The target is a bacterial protein containing a GIY-YIG domain, and the sequence considered here may cover only that part of it. Its binding site is a largely helical surface, bordered by strand and loop residues.

The target sequence is: MGGNINWSVYIIEASDHSYYTGITTDVERRFEQHKSGPLGAKFFNGRTPLKVIYREDGHTRSTASKREIEIKKLTRLQKKAFLASHAGD

The binder is a 70-residue miniprotein that starts as: ENITVYIDPFNKKGDIYILVDNQKDKAISFIIDKKGKVIGLIASEGDEPIYDSKNVSYDIVFYHLKKVIQ

Computed backbone of the complex, before any changes:
């Protein structure tokens, strides 16, 4: 039982055009943490986060975690197709 | 409650297991394919993944699972 629905799933495009998937309760704060300071994910060691290109709000911790691992298991090609299908939203 | 357990046995790639300790802000999620192989594992503290890998051994799953349930 996940409790609050204040979790978001997000995808950031990095400076090398790779994609980072994460979850957080505050996408804007987490993006800034990735951009600077000691709290960013190791993925951004040597990569600069450019922008959040996708988000799904209204998750619980549990549903966000489920969605996160589902997205992270996609191949690069599948992830591009996923993002393209949501670009018109 | 401290720990929430979620099991999704109908995922296309396998069964997904998620354990969350909301008070300690720790979580583990992993996926086991139909052959019993762990094809993905994410362990996190807060919204920071401290481990994220594919094709991991059950020893690694157990190590991270203990960190969540303790």
């Amino acid at each position: 039982m996940g409790g609050n629905i204040n979790w978001s799933v997000y995808i950031i495009e990095a400076s090398d055009h790779s994609y980072y998937t994460g979850i957080t309760t505050d996408v804007e704060r987490r993006f800034e943490q990735h951009k600077s300071g000691p709290l960013g994910a190791k993925f951004f060691n040597g990569r600069t986060p450019l922008k959040v290109i996708y988000r799904e709000d209204g998750h619980t911790r549990s549903t966000a975690s489920k969605r996160e691992i589902e997205i992270k298991k996609l191949t690069r090609l599948q992830k591009k197709a996923f993002l393209a299908s949501h670009a018109g939203d | 409650e401290n720990i929430t357990v979620y099991i999704d046995p109908f995922n296309k790639k396998g069964d997904i297991y998620i354990l969350v300790d909301n008070q300690k802000d720790k979580a583990i999620s992993f996926i086991i394919d139909k052959k019993g192989k762990v094809i993905g594992l994410i362990a996190s503290e807060g919204d920071e993944p401290i481990y994220d890998s594919k094709n991991v051994s059950y020893d690694i799953v157990f190590y991270h699972l203990k960190k969540v349930i303790q």

On the target, the site takes in a helical stretch from R61 to K73 and a neighbouring patch that includes W7, T24, R29 and R30. None of the binders described here has been made or assayed, and all structures and effects on binding are computed predictions. Each step is compared with the parent sequence, meaning the best design up to that point. The starting binder cannot be placed on the target with confidence.

Under I31L and D47E, the interface with the target is predicted to become weaker. Both changes are conservative: one rearranges a hydrophobic side chain in the binder's third strand, and the other lengthens an acidic side chain in a loop. Neither design has a reliable placement, so contacts cannot explain the result. The parent sequence is retained.

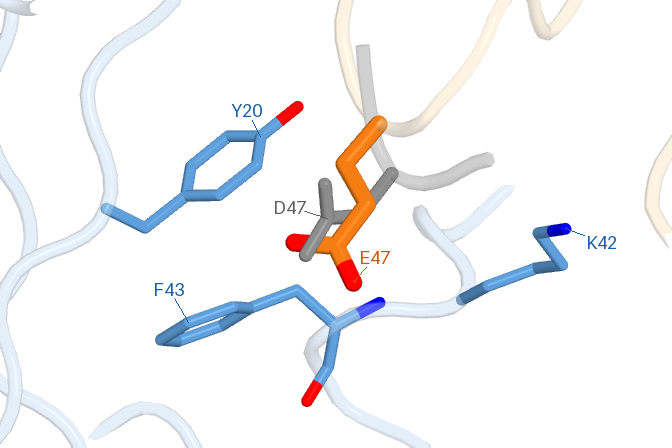
Binder change D47E is shown with the parent superimposed on the variant, the old side chain in gray, the new one in orange and target residues Y20, K42 and F43 in blue. Only one of the repeated predictions is pictured each time, with dashes for its possible hydrogen bonds; a bond that most other predictions lack is treated as absent in the text.

It seems from the predictions that the E1V and D52N variant binds less strongly than the parent sequence. This step removes negative charge from the binder's N-terminus and fifth strand. The binding geometry remains uncertain, leaving the cause open, and neither change is kept.

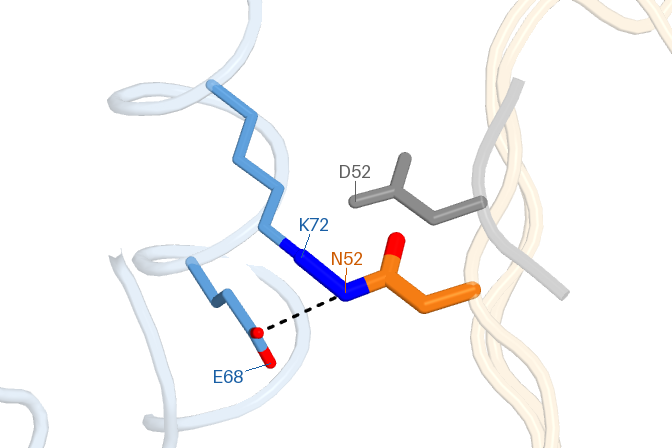
Binder change D52N is shown with target residues E68 and K72.

The predicted consequence of I16R with D47Q is weakened binding. A long cationic side chain replaces a hydrophobic one in the binder's second strand, while loop position 47 becomes neutral. With no trustworthy model of either complex, the loss cannot be traced to an interaction, and the parent sequence stands.

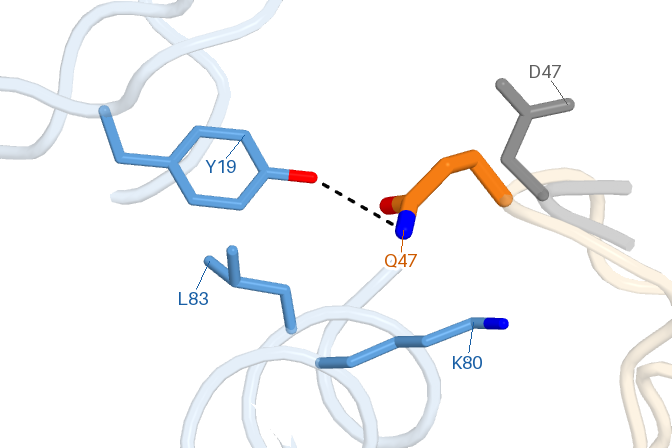
Binder change D47Q is shown with target residues Y19, K80 and L83, with the two binders superimposed.

Swap in T4W and D47V, and the design is expected to end up a weaker binder. The first strand gains a large aromatic ring and the loop a small branched side chain. This added hydrophobicity does not settle the binder into a definite position, and the pair is discarded.

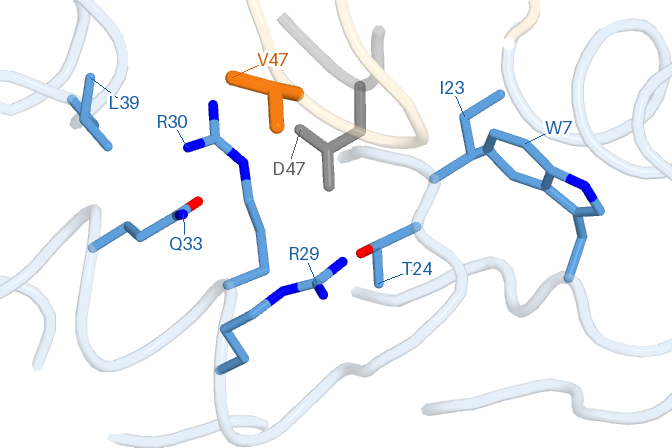
Binder change D47V is shown among target residues including W7, T24, R29 and R30.

Under A27V and D47E, the modelled interface becomes weaker. Valine adds bulk to the binder's third strand and generally suits that kind of structure, while glutamate preserves the loop's charge. Again there are no dependable contacts to interpret, and the starting design remains the parent sequence.

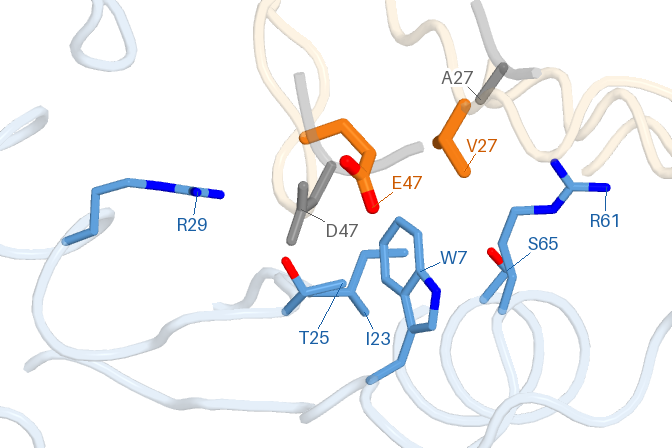
Binder changes D47E and A27V are shown in an overlay with target residues W7, I23, T25, R29, R61 and S65.

It seems that the G40Y variant binds far more strongly than the parent sequence, as modelled. Glycine offers no side chain at this position in the fourth strand, and the parent has no well-defined place on the target. In the variant, the tyrosine rests against target I69 and K73. An aromatic ring can cover both an isoleucine and the aliphatic stem of a lysine, which plausibly anchors the binder's sheet on the helix. Replacing a flexible glycine may also steady the strand itself. G40Y is carried forward.

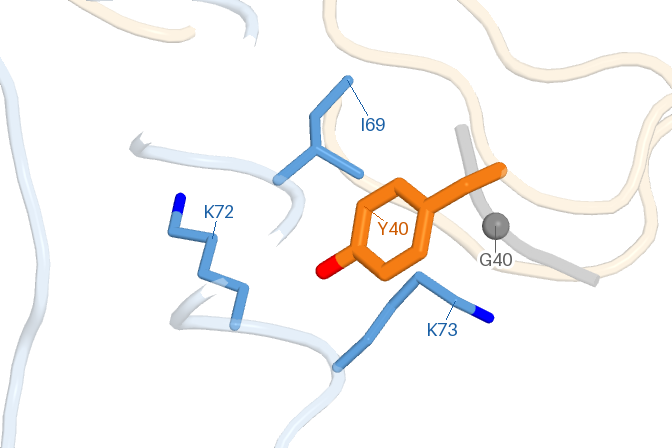
Binder change G40Y is shown with target residues I69, K72 and K73.

The computed consequence of G46E with D47T is greatly weakened binding. In the parent's loop, G46 grazes target W7 and R61, while D47 lies against target W7 and T24, hydrogen-bonds to T24 and forms salt bridges with R29 and R30. In the variant, E46 only brushes target W7, T47 hydrogen-bonds to target R29, and the binder sits differently. Losing the carboxylate that pairs with the arginines is a likely cause, although the loop may also need glycine's flexibility. Both changes are rejected.

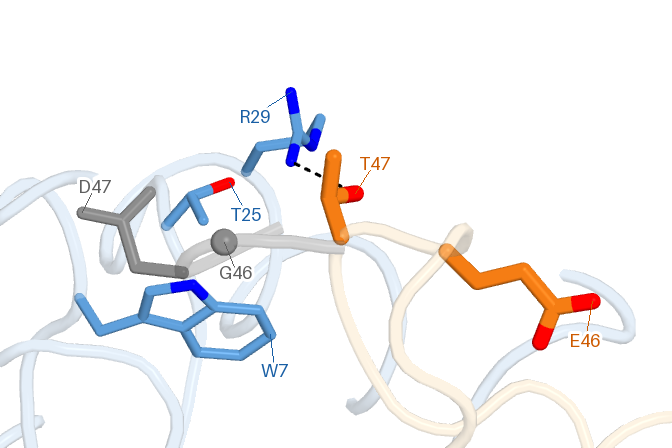
Binder changes D47T and G46E are shown in an overlay with target residues W7, T25 and R29.

Swap in D8M and Y17F, and the result is predicted to be a stronger binder. In the first strand, D8 scarcely reaches target K66, whereas M8 packs against it. In the second strand, Y17 contacts target S65 and K66 and hydrogen-bonds to the backbone of S62. F17 gives up that bond but keeps the packing and extends it to target I69. A hydrogen bond from the backbone of binder P9 to target K66 also disappears. Better nonpolar contact appears to outweigh these polar losses, though the contribution of each change is unresolved. Both enter the parent sequence.

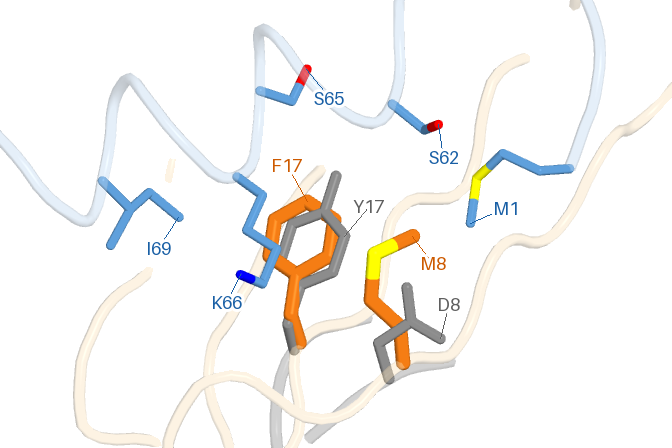
Binder changes Y17F and D8M are shown with target residues including S62, S65, K66 and I69.

Under F10I and I39D, the interface is expected to become weaker. The binder's loop residue F10 spans target K66, I69, E70 and K73, but the smaller isoleucine reaches only K66 and E70. In the fourth strand, the marginal contact of I39 with target K73 gives way to a salt bridge from D39, and binder I31 also comes to lie against K73. These gains apparently fail to make up for the lost aromatic coverage, although aspartate may carry its own cost in a strand. The parent sequence is unchanged.

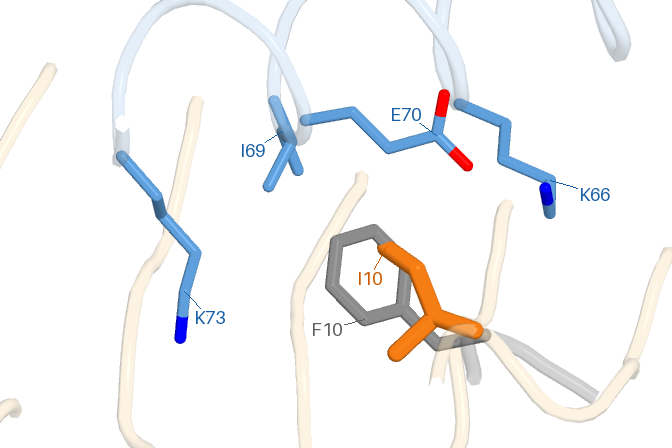
Binder change F10I is shown with target residues K66, I69, E70 and K73.

In the predictions, the F10A variant seems to bind far less strongly than the parent sequence. With the ring that covers target K66, I69, E70 and K73 removed, the binder can no longer be positioned reliably. Because this change is made alone, it points directly to F10 as a major support of the modelled interface. Phenylalanine stays.

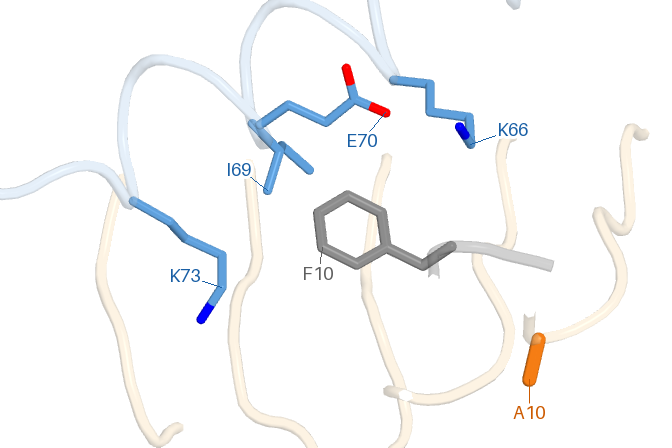
Binder change F10A is shown in an overlay with target residues K66, I69, E70 and K73.

The expected consequence of S44F is much weaker binding. S44, in the binder's fourth strand, makes only glancing contact with target R61, yet the phenylalanine variant has no convincing arrangement on the target. The ring may be too large for the space or may disturb the adjoining loop, so a light contact need not signal room for a bigger residue. Serine is retained.

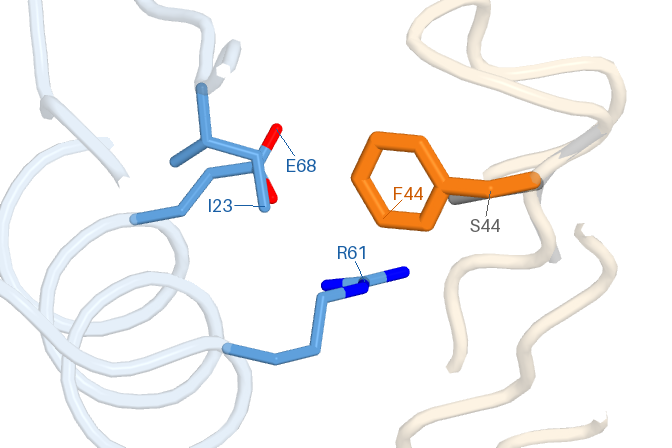
Binder change S44F is shown in an overlay with target residues I23, R61 and E68.

Swap in I42Y, and the design ends up a far weaker binder by prediction. I42, also in the fourth strand, fits against target E68 and I69. Tyrosine keeps the contact with E68 and adds a hydrogen bond to it, but loses I69. A bond to a glutamate that water can readily solvate is probably poor compensation for a close fit between aliphatic side chains. The change is not adopted.

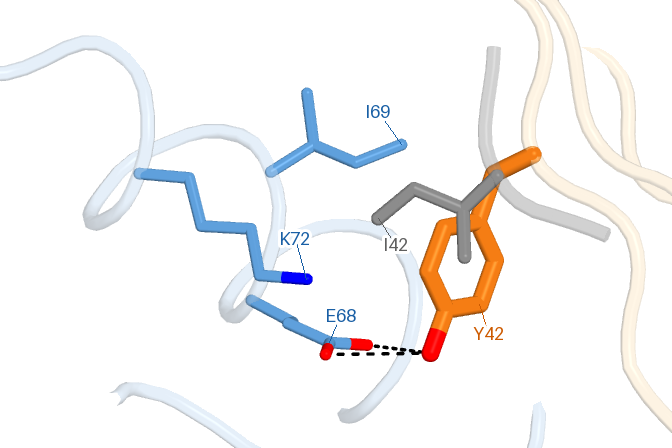
Binder change I42Y is shown with target residues E68, I69 and K72.

Under F10M and L19K, the computed interface becomes far weaker. In the parent, F10 covers the target helix from K66 to K73, and L19 in the second strand leans on target R61 and S62. The variant's placement is too uncertain to assign contacts. Methionine lacks the broad, rigid face of phenylalanine, and lysine would bring positive charge close to target R61. Either could be responsible, and neither is kept.

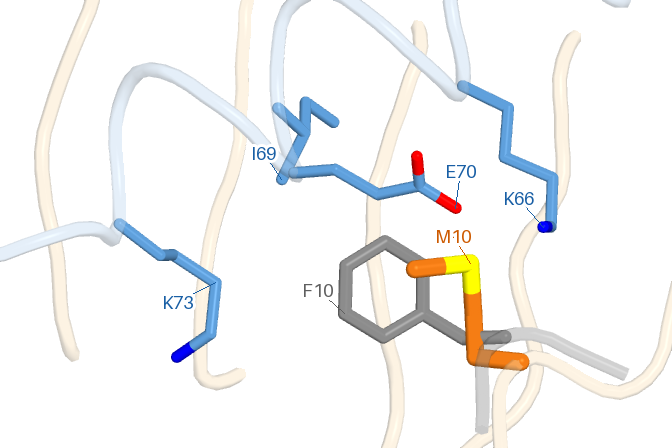
Binder change F10M is shown in an overlay with target residues K66, I69, E70 and K73.

It seems from the modelling that the I39A and D47P variant binds much less strongly than the parent sequence. Binder I39 only skims target K73, whereas D47 hydrogen-bonds to target T24, pairs with R29 and R30, and also bonds to R30 through its backbone. The variant has no secure position on the target. Proline removes the charge and constrains the loop, making it the likelier cause, but an effect of alanine on the fourth strand cannot be excluded. The pair is set aside.

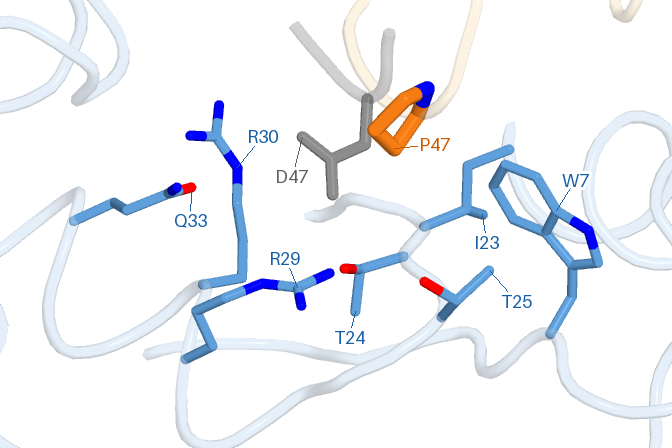
Binder change D47P is shown among target residues including W7, T24, R29 and R30.

The predicted consequence of F17Q with Y40Q is sharply weakened binding. Both binder rings meet target I69, with F17 also covering S65 and K66, and Y40 reaching K73. Once they are replaced by flexible polar amides, no dependable complex emerges. This is consistent with a need for nonpolar surface around target I69, although the step does not separate the two positions. Both aromatic residues remain.

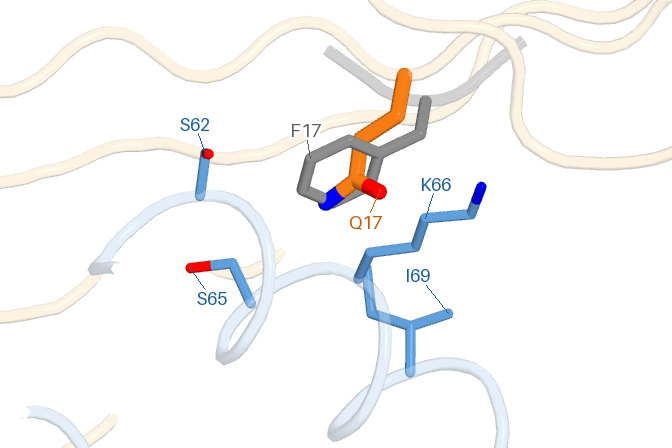
Binder change F17Q is shown with target residues S62, S65, K66 and I69.

Swap in E1Q and M8V, and the design is expected to end up a stronger binder. Binder residue 1 makes no persistent contact with the target in either form, and V8 lies against target K66 just as M8 does, so the contacts do not explain the gain. Valine's preference for strands may help, as may the removal of a terminal negative charge. Both changes are carried forward.

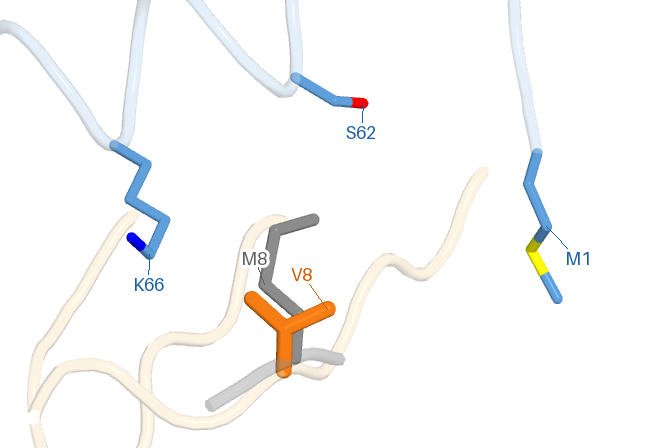
Binder change M8V is shown with target residues M1, S62 and K66.

This variant is the best of the series. It differs from the start by E1Q, D8V, Y17F and G40Y, is predicted to bind far more strongly, and has a confidently modelled interface.

Its sequence is: QNITVYIVPFNKKGDIFILVDNQKDKAISFIIDKKGKVIYLIASEGDEPIYDSKNVSYDIVFYHLKKVIQ

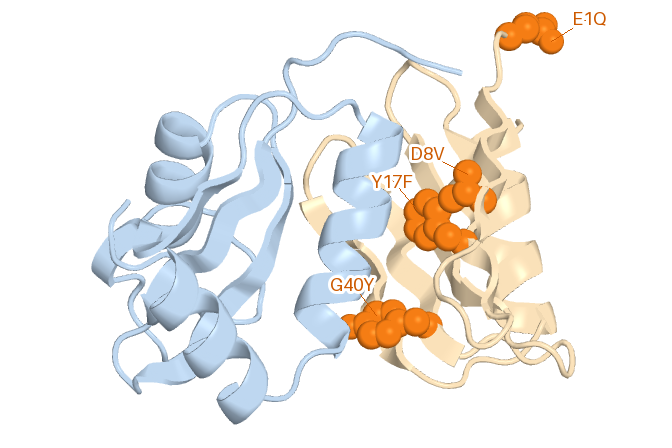
The whole final complex is shown with the target in pale blue, the binder in pale orange and the side chains that differ from the start as orange spheres.

Against this target, the predictions favor a binder that lays a nonpolar sheet face and an adjoining loop over the helix around target I69. Aromatic residues at binder positions 10 and 40 and an isoleucine at 42 have the clearest support, each from a change made alone. Phenylalanine at 17, valine at 8 beside target K66, and leucine at 19 beside target R61 and S62 are favored on the evidence of paired changes. Binder Y6 and I31 complete this surface, against target S62 and I69 respectively.

Around that core, the favored design is polar. Binder S44 and the backbone of G46 hydrogen-bond to target R61, binder D52 pairs with target K72, and binder D47 engages target T24, R29 and R30. Every variant that replaces D47 fares worse, even with glutamate, although each also carries a second change. The predictions therefore argue against trimming the aromatic residues or making them polar, placing bulky rings at binder positions 42 or 44 and, more tentatively, bringing positive charge near target R61 or giving up the glycine and aspartate of the loop that faces the target's arginines.